# Varying a nanobody against the immunity protein Imm1

The target was Imm1, an immunity protein from Actinopolyspora, possibly represented here by a single domain. Its site combined exposed strand residues with the surrounding loops and the chain's tail.

Target sequence: MTTIDTATVLTVMFDQHRGSQYAYTPEETATLLDRVVTESTEGNRTTLVTVWDRPARSHHDEGEPQYPPAYLRVAVDPDTGWGAMTWIGTAEVLDTFNPHAPEDAPELVFACDGPDLLPASASLPQTDVRRALTEYTHTGTRPTTVQWQQGYLAL

Starting nanobody: DVQLVESGGGLVQPGGSLRLSCAASGFTFSDYYMGWFRQAPGKEREFIGGISWDGGNTYYAVSVKGRFTISRDNSKNTLYLQMNSLRPEDTAVYYCAATISLLPFIESLYQYWGQGTLVTVSS

In silico complex, binder last:
Amino acid sequence: MTTIDTATVLTVMFDQHRGSQYAYTPEETATLLDRVVTESTEGNRTTLVTVWDRPARSHHDEGEPQYPPAYLRVAVDPDTGWGAMTWIGTAEVLDTFNPHAPEDAPELVFACDGPDLLPASASLPQTDVRRALTEYTHTGTRPTTVQWQQGYLAL
Amino acid sequence: DVQLVESGGGLVQPGGSLRLSCAASGFTFSDYYMGWFRQAPGKEREFIGGISWDGGNTYYAVSVKGRFTISRDNSKNTLYLQMNSLRPEDTAVYYCAATISLLPFIESLYQYWGQGTLVTVSS
């Protein structure tokens, strides 16, 4: 029997204007993570990922909103195999950092209604994004398998 | 009870100006980032600008930068939007909203919302 421990609930918001998707079991988690890594986030979509002891709920979800202390924003371009993430914590906003980013690494887009391009230095191979997200689903804390830099819009 | 109440909307000619206000109650206003959003008919609600809890940082969507100015007065629990050089495409319902998120332009992370005030820019 798969666990129903709410410490392992994965919440994904593929579109900041729509409701959330949830994973409670390891099988559901693997399936939902695969979607996060393989689906494009171009346009005005922002993929938000959070791991918490309960489902996260925005005002787009049924029930009382429940906001976790942290989110990952995830951008993936499956055509080129690049991705990037922003960690949105209670005291910090950090972008991924690729110290070996090639000159042609893309500036990935999270959303188009603000000045929200990630720098090219934030872009990682998709396999590194998947590894970091997998770590996150087990720890619930900011991934350590990638490097981080100060986010562009730190408040 | 948390309330955000927008006021100051109305009909204005292109090139005109309006000033919107948002009165807040029921929470500690100075702990929250505040944002203005708008929704035109048939469109998603879009971020237009935000302001940090102490007023030290402001952020604007490209479509309004240079024309709109956000300010707050924490002693009056009030958020303001000064809109200048208005265009017909600025016609929308304007919402104020509050968040504790460090990224003030993510609509789904705003937890408190006003009911909106209509701004119509007639051609």

Numbering runs sequentially along each chain, not by an antibody scheme. All structures and binding effects were computed, and would need experiments to confirm them.

The starting binder made most of its contacts through CDR3, its third binding loop. Each step applied one or two swaps to the current lead, the best nanobody so far.

## Step 1: L103Y and L109M

In CDR3, L103 lay against target I88, V93 and L153, and L109 against target L48 and Y71. Swapping them for tyrosine and methionine was strongly disfavored by the calculation. No reliable pose emerged, so contacts could not explain the result.

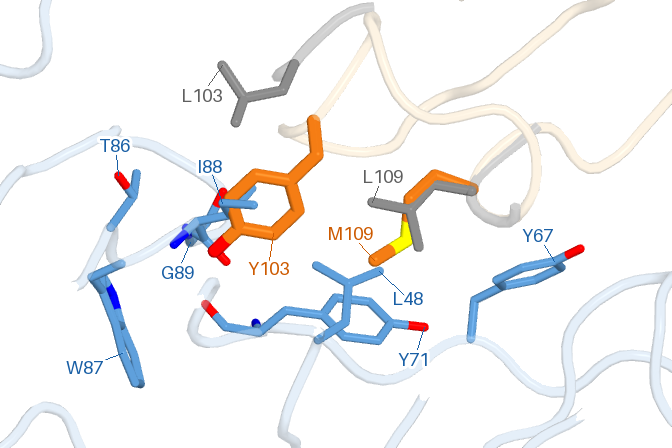
L103Y and L109M overlaid on the earlier pose near target L48, Y71 and I88, with old side chains gray, new ones orange and target residues blue. Each close-up shows one of several predicted models, with close polar atoms joined by dashes; the text goes by what most predictions agree on, which may be fewer bonds.

## Step 2: Q111P

Proline replaced CDR3 residue Q111, which touched target Y67. Predicted affinity was essentially unchanged, and the starting design stayed. Proline kept the contact, suggesting that the glutamine amide contributed little.

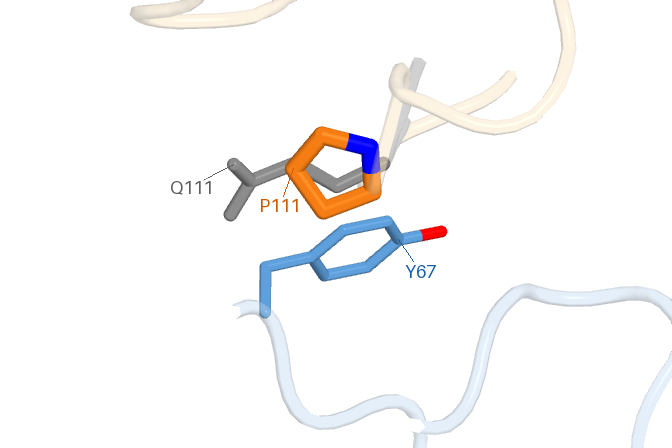
Q111P beside target Y67.

## Step 3: S101Y

S101 in CDR3, which only grazed target I88, became tyrosine. This was predicted to improve binding greatly, and the variant became the current lead.

The ring packed against target Y67, Y71, I88 and T90, and the tyrosine hydrogen-bonded to the target's P68 backbone. Nearby, binder I100 reached target T90, and binder L102 gained a backbone hydrogen bond with target G89. Tyrosine probably filled space that serine had left empty, offering both an aromatic surface and a polar tip.

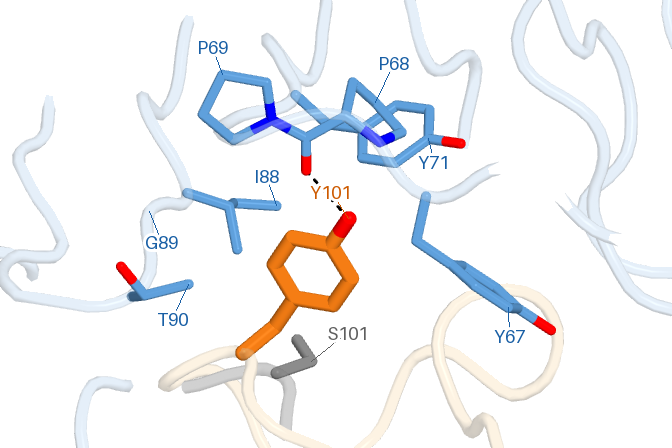
S101Y among target Y67, P68, Y71, I88 and T90.

## Step 4: L109Y

Binder L109, now touching target L48, Y71 and I88, was swapped for tyrosine. Predicted affinity was much lower. The ring kept target Y71, reached M13 and P68 and hydrogen-bonded to T50, but left L48 and I88. The new contacts apparently could not replace leucine's fit against that hydrophobic patch.

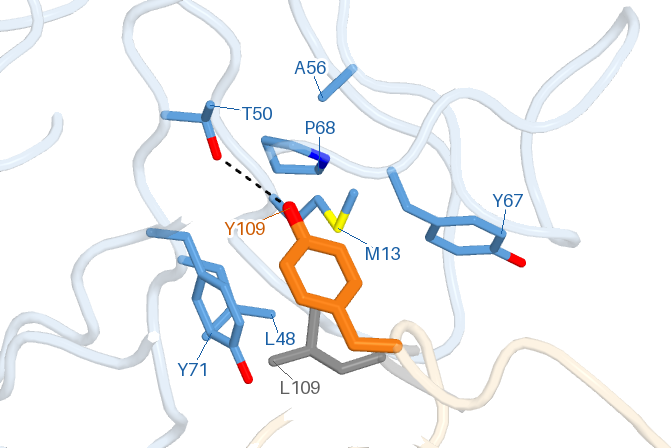
L109Y with target M13, L48, T50, P68 and Y71.

## Step 5: S108T and L109G

Threonine replaced CDR3 residue S108, which rested on target M13 and Q16, while glycine replaced L109 at the hydrophobic patch. The calculation strongly disfavored the pair. The binder adopted a different pose, with T108 on target V93 and G109 scarcely making contact. Losing leucine may have unseated the loop, although neither swap was tested alone.

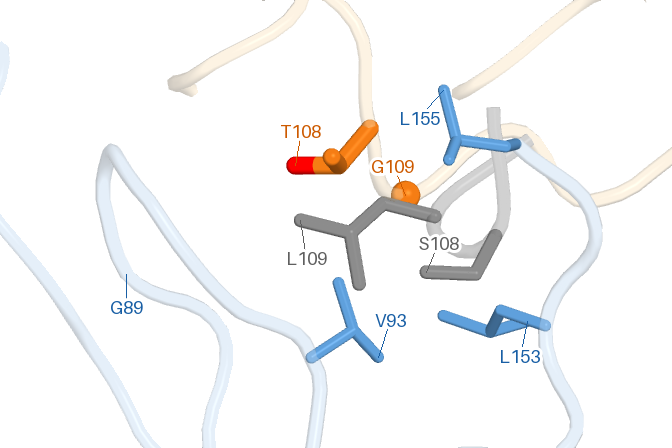
S108T and L109G near target V93 and L153, with the old binder overlaid on the new pose.

## Step 6: E107N

E107 in CDR3 hydrogen-bonded to target H59 and H60, touched H17, and bonded through its backbone to Q16 and H59. Asparagine here was predicted to impair binding severely. The variant could not be placed with confidence, so it is only an inference that a shorter, neutral side chain suited the histidines poorly.

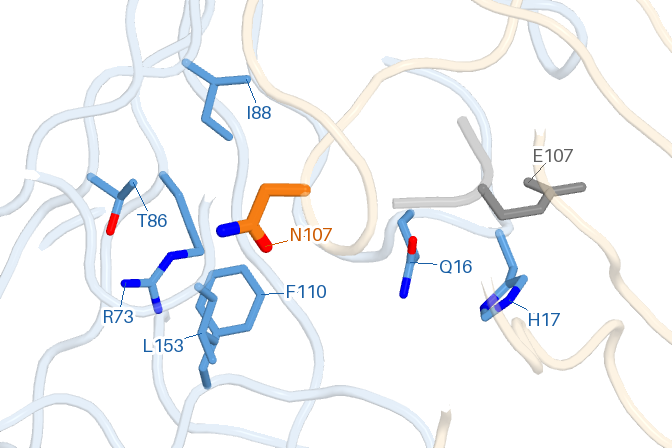
E107N overlaid on the earlier pose, with target residues including Q16 and H17.

## Step 7: I106L

CDR3 residue I106, lying against target Q16 and L48, became its isomer leucine. Predicted binding held steady, and the swap was not kept. Leucine retained both contacts and added target T46, suggesting that either branching pattern fitted.

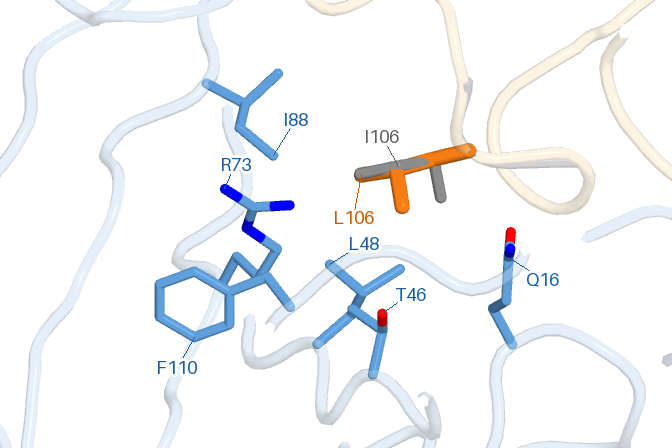
I106L near target Q16, T46 and L48.

## Step 8: Y101R and L103Y

Arginine replaced binder Y101, which sat among target Y67, Y71, I88 and T90. Tyrosine replaced binder L103, which touched target I88, F110 and L153. Together they lowered predicted affinity.

R101 hydrogen-bonded to the target backbone at P68 and P69 but lacked the ring's packing, while Y103 added target R73 and V93. The bond from binder L102 to target G89 also disappeared. Losses around position 101 may have outweighed the gains, but the two effects were not separated.

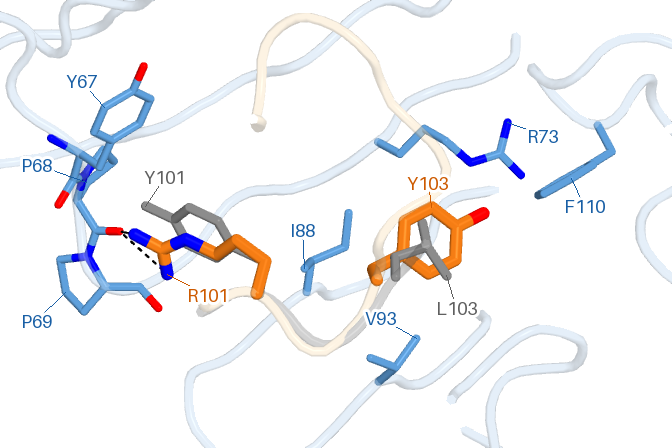
Y101R and L103Y with target P68, P69, R73 and I88.

## Step 9: Q111F

Binder Q111, on target Y67, was changed to phenylalanine. The calculation showed no clear preference, so glutamine stayed. The ring touched the same residue, as proline had, pointing to a tolerant position.

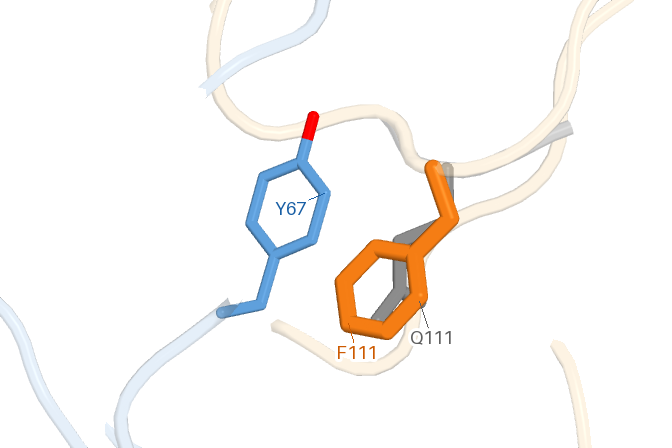
Q111F beside target Y67.

## Step 10: Y101R and L109M

Binder Y101 and L109, which both touched target Y71 and I88, became arginine and methionine. Predicted affinity fell sharply. Methionine preserved leucine's contacts, whereas arginine traded the ring's packing for hydrogen bonds to the target backbone at Y67 and P68. Binder I100 and L102 lost their links to target T90 and G89. Missing aromatic packing was again a plausible cause, though methionine may have contributed.

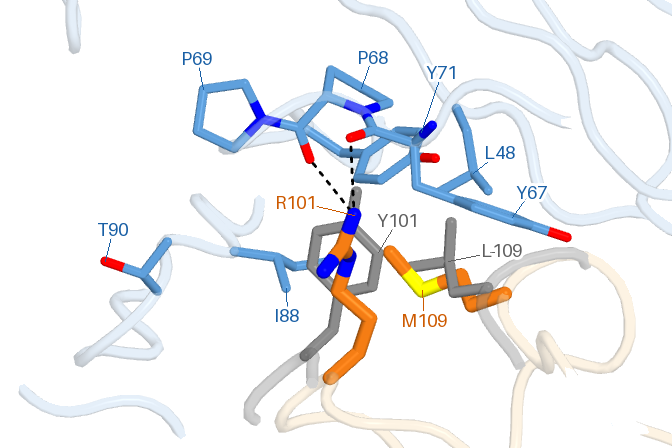
Y101R and L109M with target L48, Y67, P68, Y71 and I88.

## Step 11: E107Y

Tyrosine replaced binder E107, the hydrogen-bond partner of target H59 and H60. The swap was heavily disfavored by the calculation. Tyrosine still reached target Q16, H17 and H60 but lost H59, and binder R45 lost its backbone bond to H17. Taken with asparagine, this suggested that the histidines preferred glutamate's reach and negatively charged carboxylate.

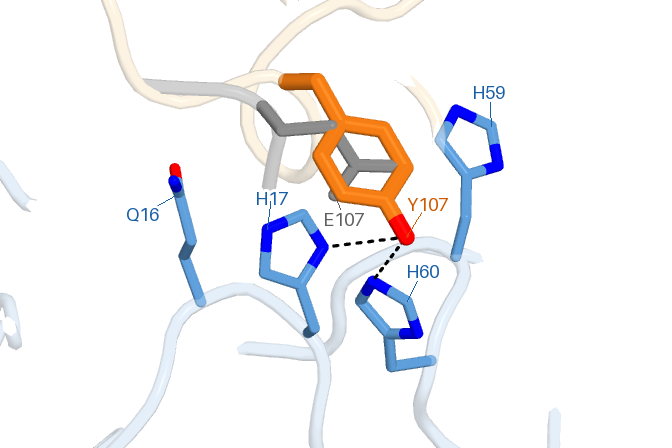
E107Y among target Q16, H17, H59 and H60.

## Step 12: F105N and S108P

In CDR3, F105 touched target F110 and L153, and S108 touched target M13 and Q16. Changing them to asparagine and proline was predicted to improve binding, and both swaps entered the current lead.

P108 kept serine's partners, while N105 only brushed target Q16, R73 and D116. The contacts did not explain the gain. Proline may have stiffened the loop in a useful shape, but neither swap can be credited alone.

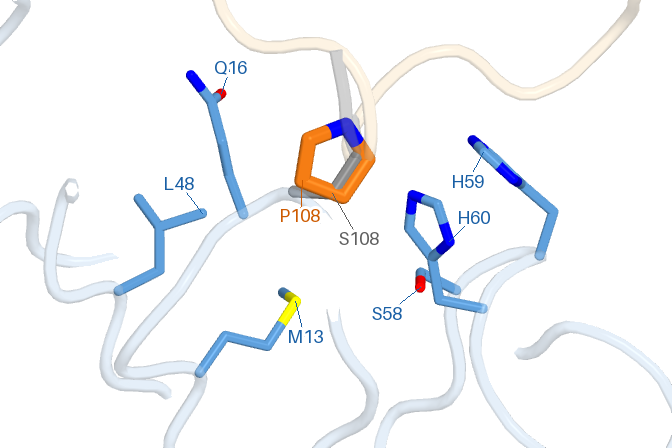
S108P near target M13 and Q16.

## Step 13: N57R

N57 in CDR2, which touched the target's last residue, L155, became arginine. Computed affinity hardly moved, and asparagine stayed. Arginine made the same contact, apparently finding no partner for its charge.

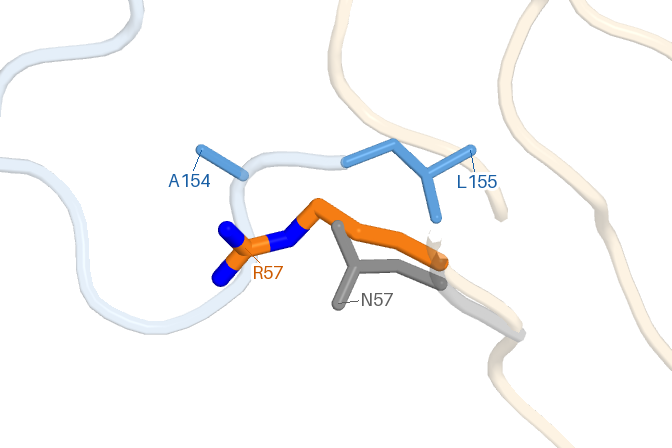
N57R beside target A154 and L155.

## Step 14: N57K

Lysine was then placed at binder N57, against target L155. This too was neutral in the calculation and was not adopted. The contact persisted, again suggesting that positive charge offered little here.

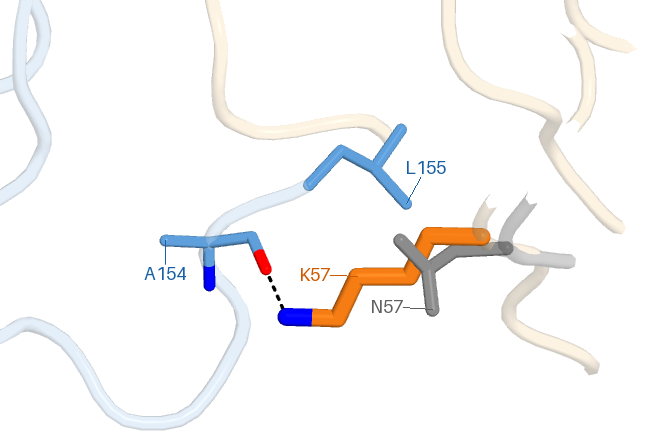
N57K beside target A154 and L155.

## Step 15: Y33V

Y33 in CDR1, also resting on target L155, was reduced to valine. Predicted affinity was higher, and the swap joined the current lead.

Valine kept that contact, while binder N57 lost it. Binder Y101 gained target G89, and binder L103 gained target V93. The smaller hydrophobic side chain may have let CDR3 settle more closely.

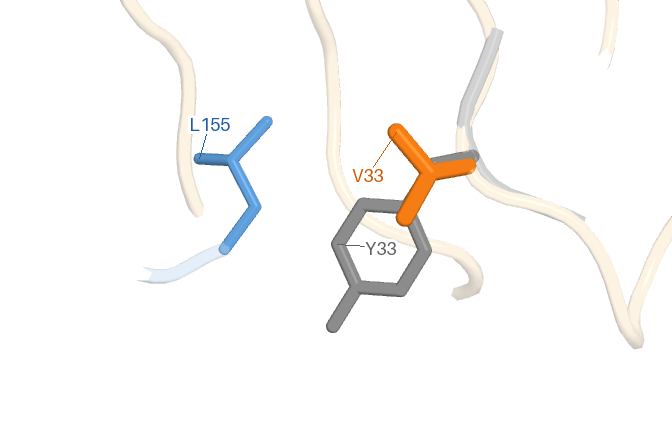
Y33V against target L155.

## Step 16: Y59F

Y59 in CDR2 touched target D116 and L153 and hydrogen-bonded to D116. Removing its hydroxyl left predicted binding about the same, and tyrosine was retained. Phenylalanine touched only L153, so the hydrogen bond seemed to add little, as is common where water competes.

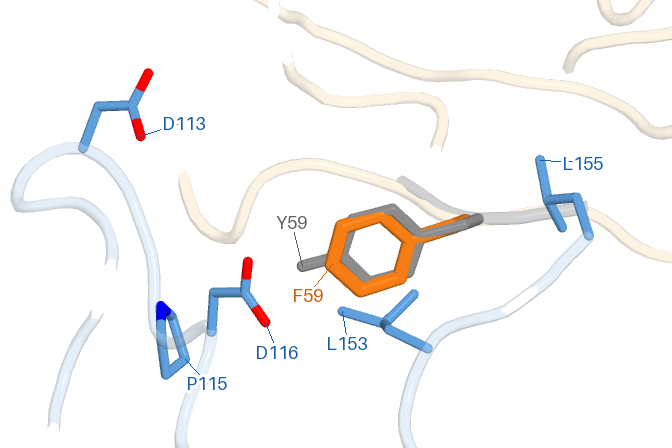
Y59F near target D116 and L153.

## Step 17: P108N

Asparagine replaced binder P108, which lay on target M13 and Q16. The swap was predicted to impair binding. Both contacts survived, but neighboring E107 lost its backbone hydrogen bond to target H59. This fitted the idea that proline helped by restraining the loop.

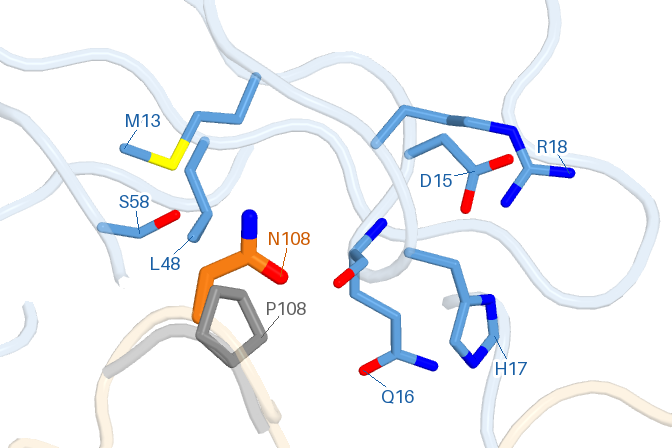
P108N with target M13, Q16 and H17.

## Step 18: Y59M

Binder Y59, against target D116 and L153, became methionine. The calculation rated the two about equally, leaving the current lead in place. Methionine met target P115 and Y152 instead, and several contacts along the target's tail shifted. Gains and losses probably balanced.

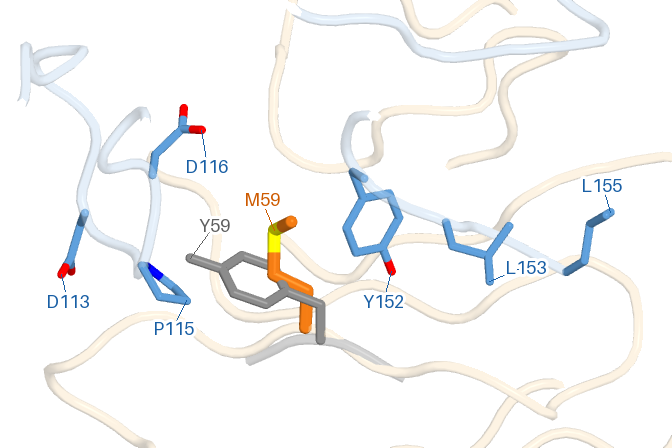
Y59M among target P115, D116, Y152 and L153.

## The resulting design

The best design carried Y33V, S101Y, F105N and S108P. Its predicted affinity was much higher than the starting nanobody's, and its interface was modelled with confidence.

Final sequence: DVQLVESGGGLVQPGGSLRLSCAASGFTFSDYVMGWFRQAPGKEREFIGGISWDGGNTYYAVSVKGRFTISRDNSKNTLYLQMNSLRPEDTAVYYCAATIYLLPNIEPLYQYWGQGTLVTVSS

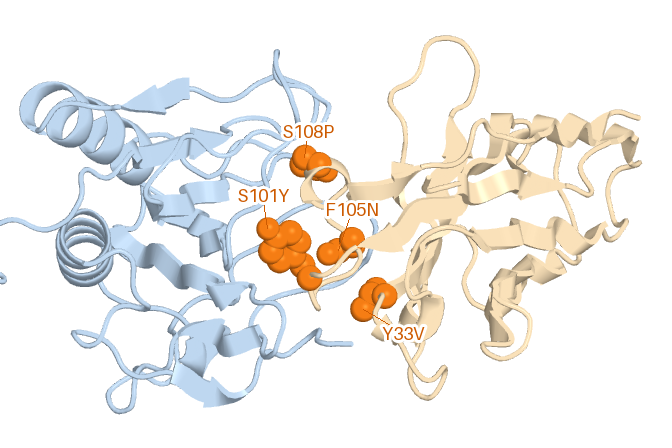
The final complex, with the target pale blue, the binder pale orange and the changed side chains as orange spheres.

## What Imm1 wants from a binder

The predictions favored an interface carried by CDR3. They preferred tyrosine at 101, packing among target Y67, Y71 and I88, and glutamate at 107, facing target H59 and H60. Leucines at 103 and 109 covered the hydrophobic strands, although 103 was never varied alone. Proline at 108, introduced with asparagine at 105, was also favored, as was a compact valine at 33 against target L155.

Binder positions 57, 59, 106 and 111 tolerated the swaps tried, without predicted gain. The calculations argued against replacing E107, putting tyrosine at 109 or exchanging P108 for asparagine. They also disfavored every pair containing arginine at 101, tyrosine at 103, or glycine or methionine at 109.